# Minibinder edits against a helix-turn-helix domain-containing protein

The target was a helix-turn-helix domain-containing protein.

Target sequence: MNTPAIPKTLPSAEDIALARESGRVLSTVLQTRAETQQIDFHDEKGAVRTVSIPTSALRLLLDVLTEIGQGNAVSIIPIHAELTTQEAADVLNVSRPFLVQLLEKGDIPFHKIGTHRRVRYQDVIAYKNRIDAERRKALDELAAQAQELGMGY

Starting binder sequence: SNKKYILKRRRGGNIYTADIIRRGDYWYIYIKRNGVELKSKKHRADDPDAEFLVLALGLIVLLAFAQ

The two are predicted to dock like this:
Amino acid sequence: MNTPAIPKTLPSAEDIALARESGRVLSTVLQTRAETQQIDFHDEKGAVRTVSIPTSALRLLLDVLTEIGQGNAVSIIPIHAELTTQEAADVLNVSRPFLVQLLEKGDIPFHKIGTHRRVRYQDVIAYKNRIDAERRKALDELAAQAQELGMGY
Amino acid sequence: SNKKYILKRRRGGNIYTADIIRRGDYWYIYIKRNGVELKSKKHRADDPDAEFLVLALGLIVLLAFAQ
């Protein structure tokens, strides 16, 4: 990684409105079972390019428009992206030293390029999903115990 | 100076276009069927994400009309 991820600017009110309108229309398009959609692009000189767009890419676009329509900044990171330890720590919202401990304990797969550790984005997300599920289960168990005690019976 | 994108889709005997034109501080989007305007929209161009959003809108509307 050459530089840290730069935070994206929050969307303007006009951008939010456009994203909401576009998202509503796109959601109706995505009720089809077609796997691709075809569009011709024309430039000012009349050149034509035909593009087939996977429906899965349109679902990703809908996710982006939904986030913008909620007023959120969006960054798109490819599933196969390899992250620095600082970038991976940012994804998990932990300190870099803590992230390095996770890597050295084997909790998240990594490899080295020279002296630098690299972590696949998908492996970071898998860990995050696993830990979030464990925390949710623990919170549900604590909530159930608290309800039982609160009943006093 | 004037950026212009034209998206076309042929479906059901109709030709749908989205003409997306930058003029000054605004993007203008014209949605047409067989050359006849169905809808137009204006969006400020001073936002870095504006070009992406107007292109996305044009694409999405053409896909919707072809459903």

All structures and binding effects described here were computed, and none was measured.

1. The first step put phenylalanine in place of His43, on the binder's fourth strand. The starting design could not be placed reliably on the target, so the histidine had no known partners. As I read it, the edit was a predicted loss for binding. The variant's placement was also uncertain, leaving no contacts to explain why.

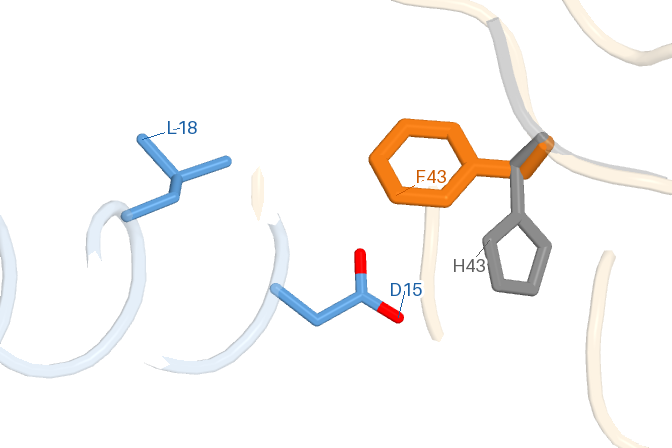
Phenylalanine in place of His43 near target Asp15 and Leu18, with the old binder laid onto the new pose; in close-ups the old side chain is gray, the new one orange and target residues blue. Dashes in these pictures mark polar contacts in a single prediction; the discussion ignores those that don't recur across predictions.

2. Valine went in place of Leu59 and glutamine in place of Leu63, both helix residues without assignable contacts. The prediction flagged a loss of affinity, and the starting design stayed. No dependable pose emerged, and I could not separate the two effects.

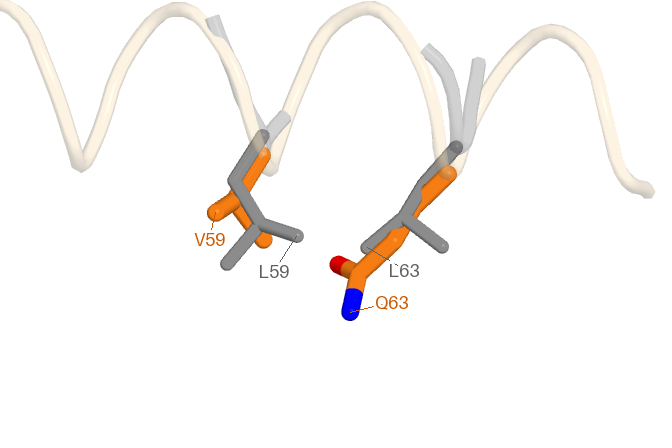
Glutamine in place of Leu63 and valine in place of Leu59, with the old binder laid onto the new pose and no target residue near enough to draw.

3. Valine in place of Leu59 was next paired with histidine in place of Lys41, on the fourth strand; neither old residue had known partners. Given these edits, the binder was expected to bind worse. The geometry remained unresolved, and although both losing pairs included Val59, it was never tested alone.

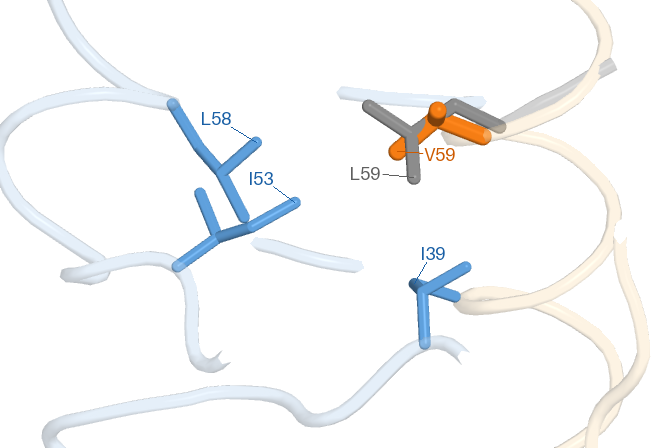
Valine in place of Leu59, with target Ile39, Ile53 and Leu58.

4. Leucine went in place of Arg9, a first-strand residue whose contacts were likewise undefined. Once it was introduced, the predicted interaction persisted about as before. Trading charge for a hydrophobic side chain did not settle the pose, and the edit was not kept.

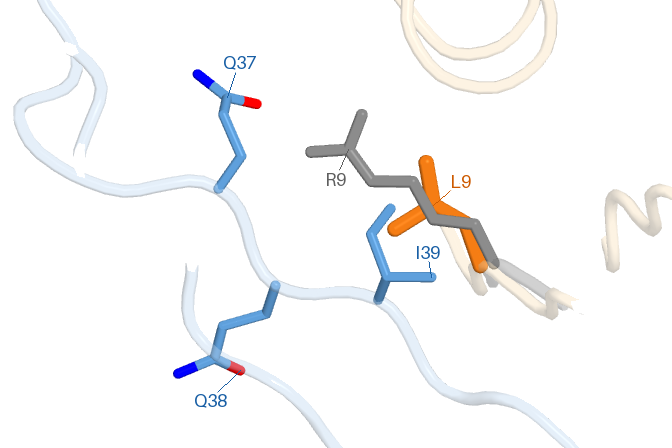
Leucine in place of Arg9, with target Gln37, Gln38 and Ile39.

5. This step put threonine in place of Ile6 and isoleucine in place of His43, strand residues with no established contacts. To my eye, the pair was a loss for predicted binding, so the start remained the best design so far. There was no trustworthy complex from which to draw a reason.

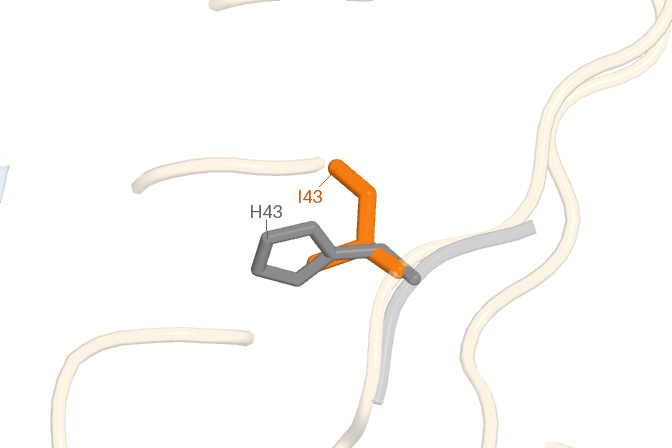
Isoleucine in place of His43, with the old binder laid onto the new pose and no target residue near enough to draw.

6. Tyrosine went in place of Leu57, a helix residue with no defined partners. The flag here was for a large predicted gain in affinity, and this became the best design so far. The binder now took a definite position, with Tyr57 against target Leu18 and Glu21. A broad ring with a polar tip probably suited this border between hydrophobic and charged surface.

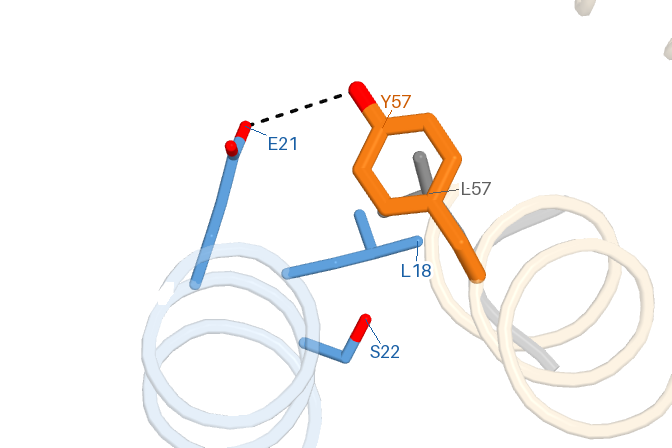
Tyrosine in place of Leu57, with target Leu18, Glu21 and Ser22.

7. Next came tyrosine in place of Arg9 and asparagine in place of His43. The arginine had hydrogen-bonded to the backbone of target Gln38, while the histidine lay against target Glu14 and Leu18 and hydrogen-bonded to Asp15. With these edits the binder was predicted to bind far worse, and both were dropped. Tyr9 hydrogen-bonded to target Gln37 and touched Ile39, but Asn43 kept only target Leu18. Binder Leu62 and Leu63 also lost their respective contacts with target Ile39 and Val29. Since every replacement of His43 had accompanied a loss, I suspected that edit, though the tyrosine may have contributed.

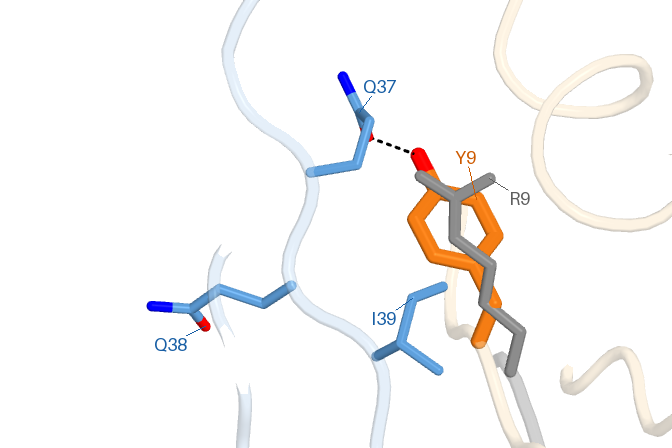
Tyrosine in place of Arg9, with target Gln37, Gln38 and Ile39.

8. Tyrosine went in place of Ile60, which had nestled among target Ser22, Val25, Leu26 and Leu61. Once it was in, the modelled interaction weakened sharply, and the edit was discarded. The binder no longer had a reliable placement, most likely because the ring was too large for the space between the helices.

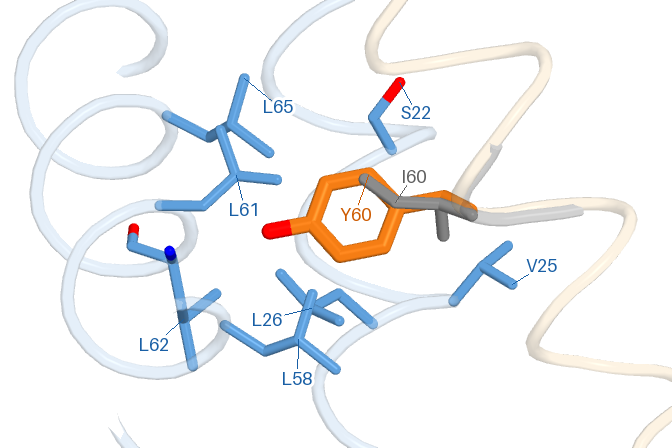
Tyrosine in place of Ile60, laid onto the earlier design's pose, with target residues including Ser22, Val25, Leu26 and Leu61.

9. Valine in place of the same Ile60 came with threonine in place of Ile6, which had touched target His42 and paired with its backbone. The way I saw it, this was a non-event for predicted binding, and neither edit was carried forward. Thr6 preserved those contacts, reasonably enough, as backbone pairing needs no particular side chain. Val60 kept target Ser22, Val25 and Leu26 but let go of Leu61, and binder Asp49 lost its salt bridge to target Lys8. Position 60 seemed to tolerate trimming much better than enlargement.

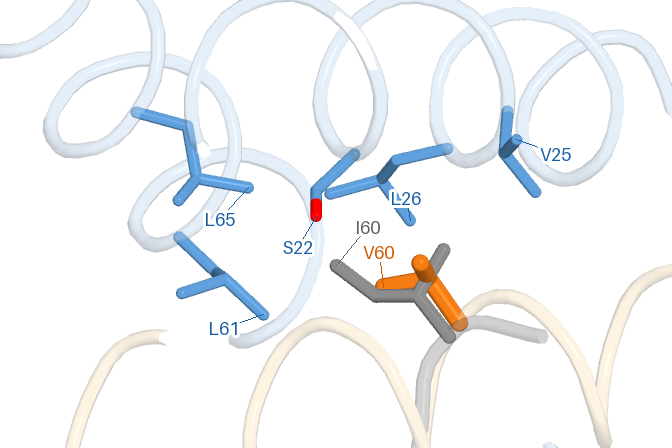
Valine in place of Ile60, with target Ser22, Val25, Leu26, Leu61 and Leu65.

10. Threonine went in place of the binder's own Lys8, and tyrosine in place of Asp49. The lysine had paired with the backbone of target Asp40 and touched His42; the aspartate had formed a salt bridge with target Lys8 but sat near the similarly charged Asp15. The prediction flagged an affinity gain, and both edits joined Tyr57 in the best design so far. Thr8 kept the old contacts and added a hydrogen bond to target His42. Tyr49 lay against target Pro11, Asp15 and Ile68, hydrogen-bonded to the backbones of Thr9 and Val74, and made a backbone hydrogen bond to Asp15. Binder Phe52 and Leu53 now reached target Ile68, although binder Arg9 lost its bond to target Gln38. Better packing and less repulsion plausibly helped, but neither edit could take the credit alone.

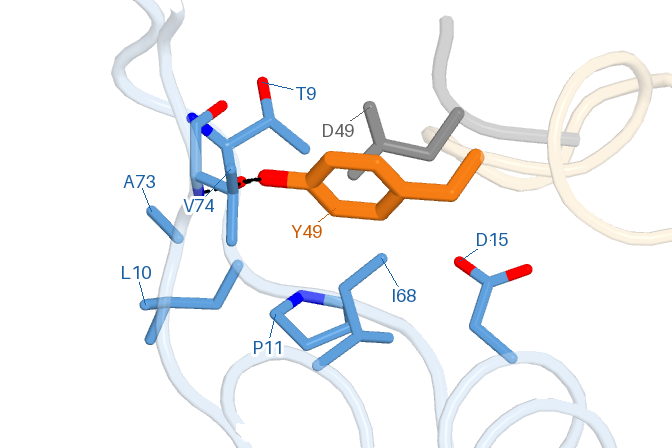
Tyrosine in place of Asp49, with target residues including Thr9, Pro11, Asp15, Ile68 and Val74.

11. This step put tyrosine in place of Phe52 and lysine in place of Leu53. The phenylalanine had rested on target Leu61, Val64 and Ile68, and the leucine on target Asp15, Leu18, Ala19 and Ile68. Given this pair, the binder was expected to bind far worse, so neither was kept. Its position became uncertain. Burying a hydroxyl and a charge on a mostly hydrophobic surface was probably costly, though I could not apportion the cost.

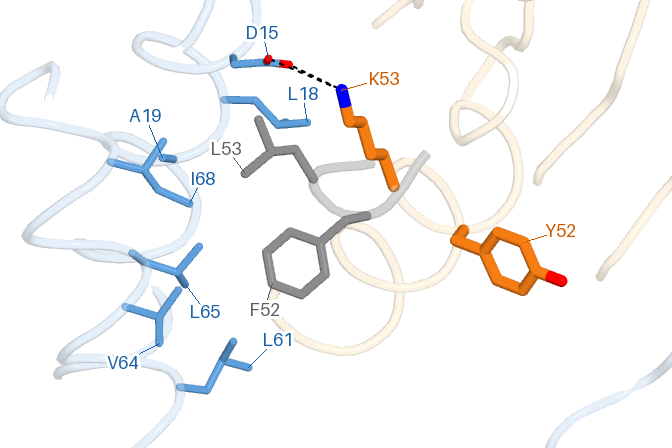
Lysine in place of Leu53 and tyrosine in place of Phe52, with target residues including Asp15, Leu18, Leu61, Val64 and Ile68.

12. Phenylalanine then went in place of Leu53 alone, within that same patch. Once it was introduced, the computed interaction weakened, and leucine stayed. The ring retained target Asp15, Ala19 and Ile68 but exchanged Leu18 for Leu65. Binder Asp47 and Pro48 lost their packing against target Ser12 and Thr9, respectively. I inferred that the extra bulk shifted the fit, outweighing new hydrogen bonds from binder Arg9 and Tyr57.

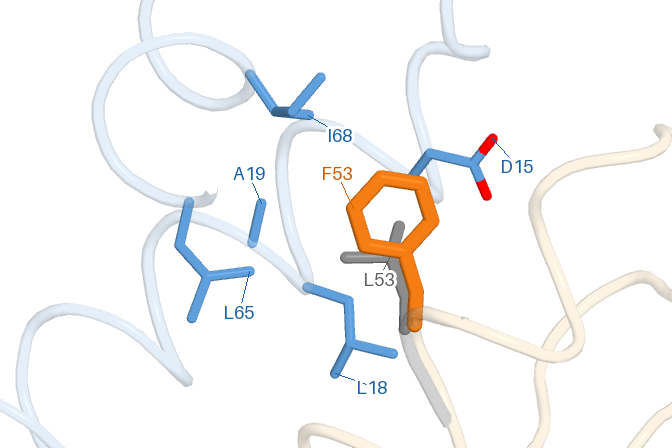
Phenylalanine in place of Leu53, with target Asp15, Leu18, Ala19, Leu65 and Ile68.

13. Tyrosine went in place of Ala50, which had only grazed target Asp15. I read the result as a large loss for predicted binding, and alanine was retained. The variant had no dependable pose. The alanine's light contact apparently did not mean there was room for a ring.

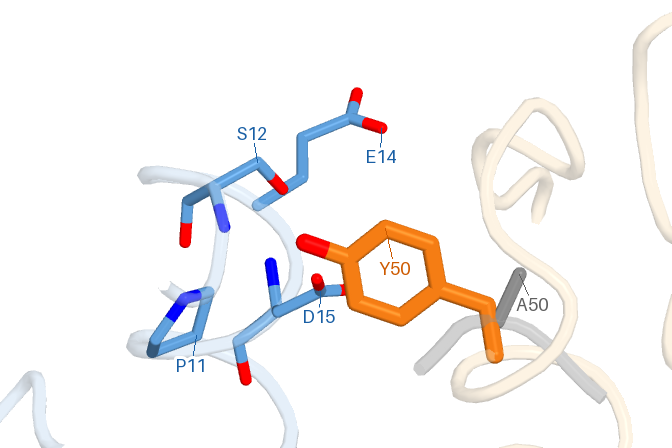
Tyrosine in place of Ala50, laid onto the earlier design's pose, with target Pro11, Ser12, Glu14 and Asp15.

14. Isoleucine went in place of Ala64, which had brushed target Val25 and Val29. This drew a flag for a predicted loss of affinity and was set aside. Ile64 made fuller contact with both valines and reached target Thr28, so the contacts alone did not explain the loss.

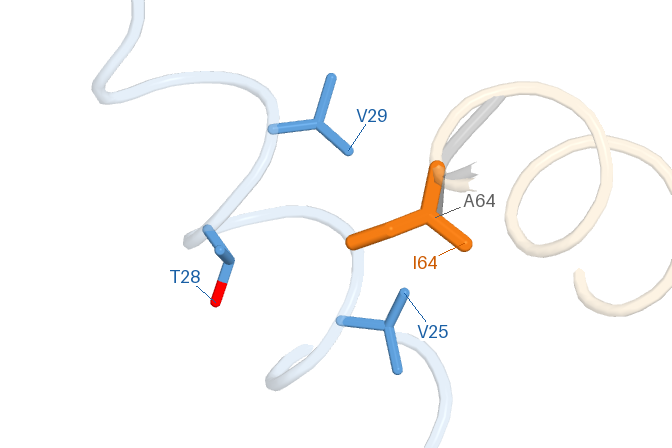
Isoleucine in place of Ala64, with target Val25, Thr28 and Val29.

15. Tyrosine in place of Arg44 came with asparagine in place of Ala50. The arginine had made a backbone hydrogen bond to target Glu14, and the alanine had just reached target Asp15. With both edits, the binder was predicted to bind worse, and the best design so far stood. Tyr44 kept the backbone bond and Asn50 hydrogen-bonded to target Asp15, but binder Asp47 lost its hold on target Ser12. Crowding at position 50, or removing a positive charge beside an acidic patch, could have been responsible.

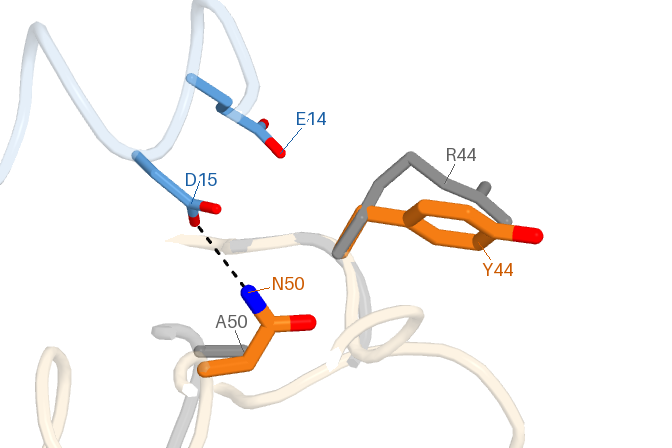
Tyrosine in place of Arg44 and asparagine in place of Ala50, with target Glu14 and Asp15.

16. Serine went in place of Leu63, which had leaned on target Gln37 and Leu58. Once it was in, the predicted interaction weakened greatly, so leucine remained. The binder could no longer be placed with confidence. A small polar residue probably removed a hydrophobic anchor, consistent with the loss in step 2, which included glutamine here.

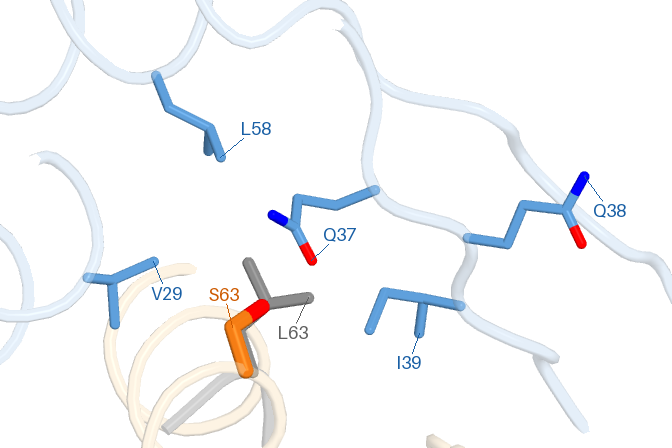
Serine in place of Leu63, with target Val29, Gln37, Gln38, Ile39 and Leu58.

17. Serine went in place of Asp47 and alanine in place of Ile60. The aspartate, in a loop, had hydrogen-bonded to target Ser12 while lying near the acidic Glu14 and Asp15; the isoleucine had contacted target Ser22, Val25, Leu26 and Leu61. As I saw it, the pair was a gain for predicted binding, and both edits were kept. Ser47 hydrogen-bonded to target Asp15, and Ala60 still touched target Val25 and Leu26. Binder Ala56 reached target Leu65, binder Arg44 settled against target Glu14, and binder Arg9 regained target Gln38, while Tyr49 gave up its hydrogen bonds to target Asp15 and Val74. Less repulsion and a closer fit of the helix were both plausible reasons, but neither edit was tried alone.

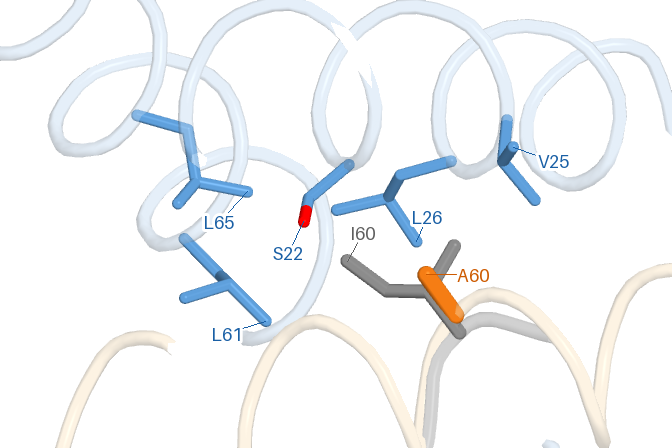
Alanine in place of Ile60, with target Ser22, Val25, Leu26, Leu61 and Leu65.

The best design overall came from step 17 and carried Thr8, Ser47, Tyr49, Tyr57 and Ala60. It had a confidently modelled interface and was predicted to bind far better than the start.

Final binder sequence: SNKKYILTRRRGGNIYTADIIRRGDYWYIYIKRNGVELKSKKHRADSPYAEFLVLAYGLAVLLAFAQ

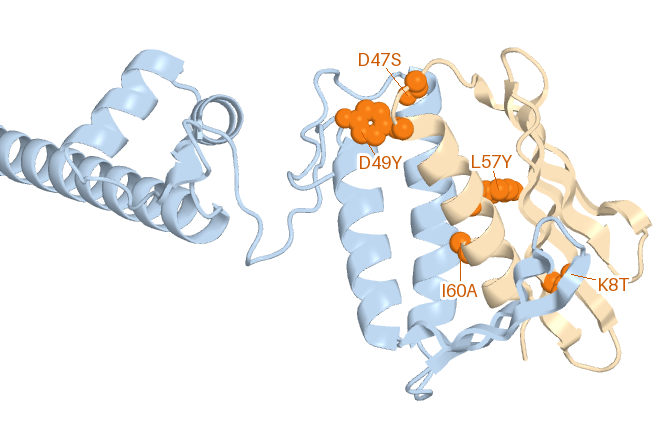
The whole final complex, with the target pale blue, the binder pale orange and the side chains that differ from the start as orange spheres.

The predictions favored a binder helix that covered the target's hydrophobic surface with closely fitted side chains. Tyr57, against target Leu18 and Glu21, gave the only gain traceable to a single edit. Binder Phe52 and Leu53 covered the patch around target Ile68, with Tyr49 adding a ring and a hydrogen bond at its edge. Farther along, binder Leu59 and Leu62 met target Ile39, and binder Leu63 met target Val29, Gln37 and Leu58. Among these larger residues, alanine was favored at binder positions 50 and 64, and a small aliphatic side chain suited position 60.

Around the helix, the models favored backbone pairing of binder positions 6 and 8 with target His42 and Asp40, supported by hydrogen bonds from binder Thr8 and Arg9. The target's acids were best met by neutral donors or positive charges: binder His43 and Ser47 at target Asp15, binder Arg44 at target Glu14, and binder Lys39 and Lys41 at target Glu21. In the binder, the predictions argued against added bulk at positions 50, 53, 60 and 64, a polar residue at 63, and replacing His43. Less firmly, because those edits came in pairs, they also argued against added polarity at 52 and 53 and acidic side chains at 47 and 49.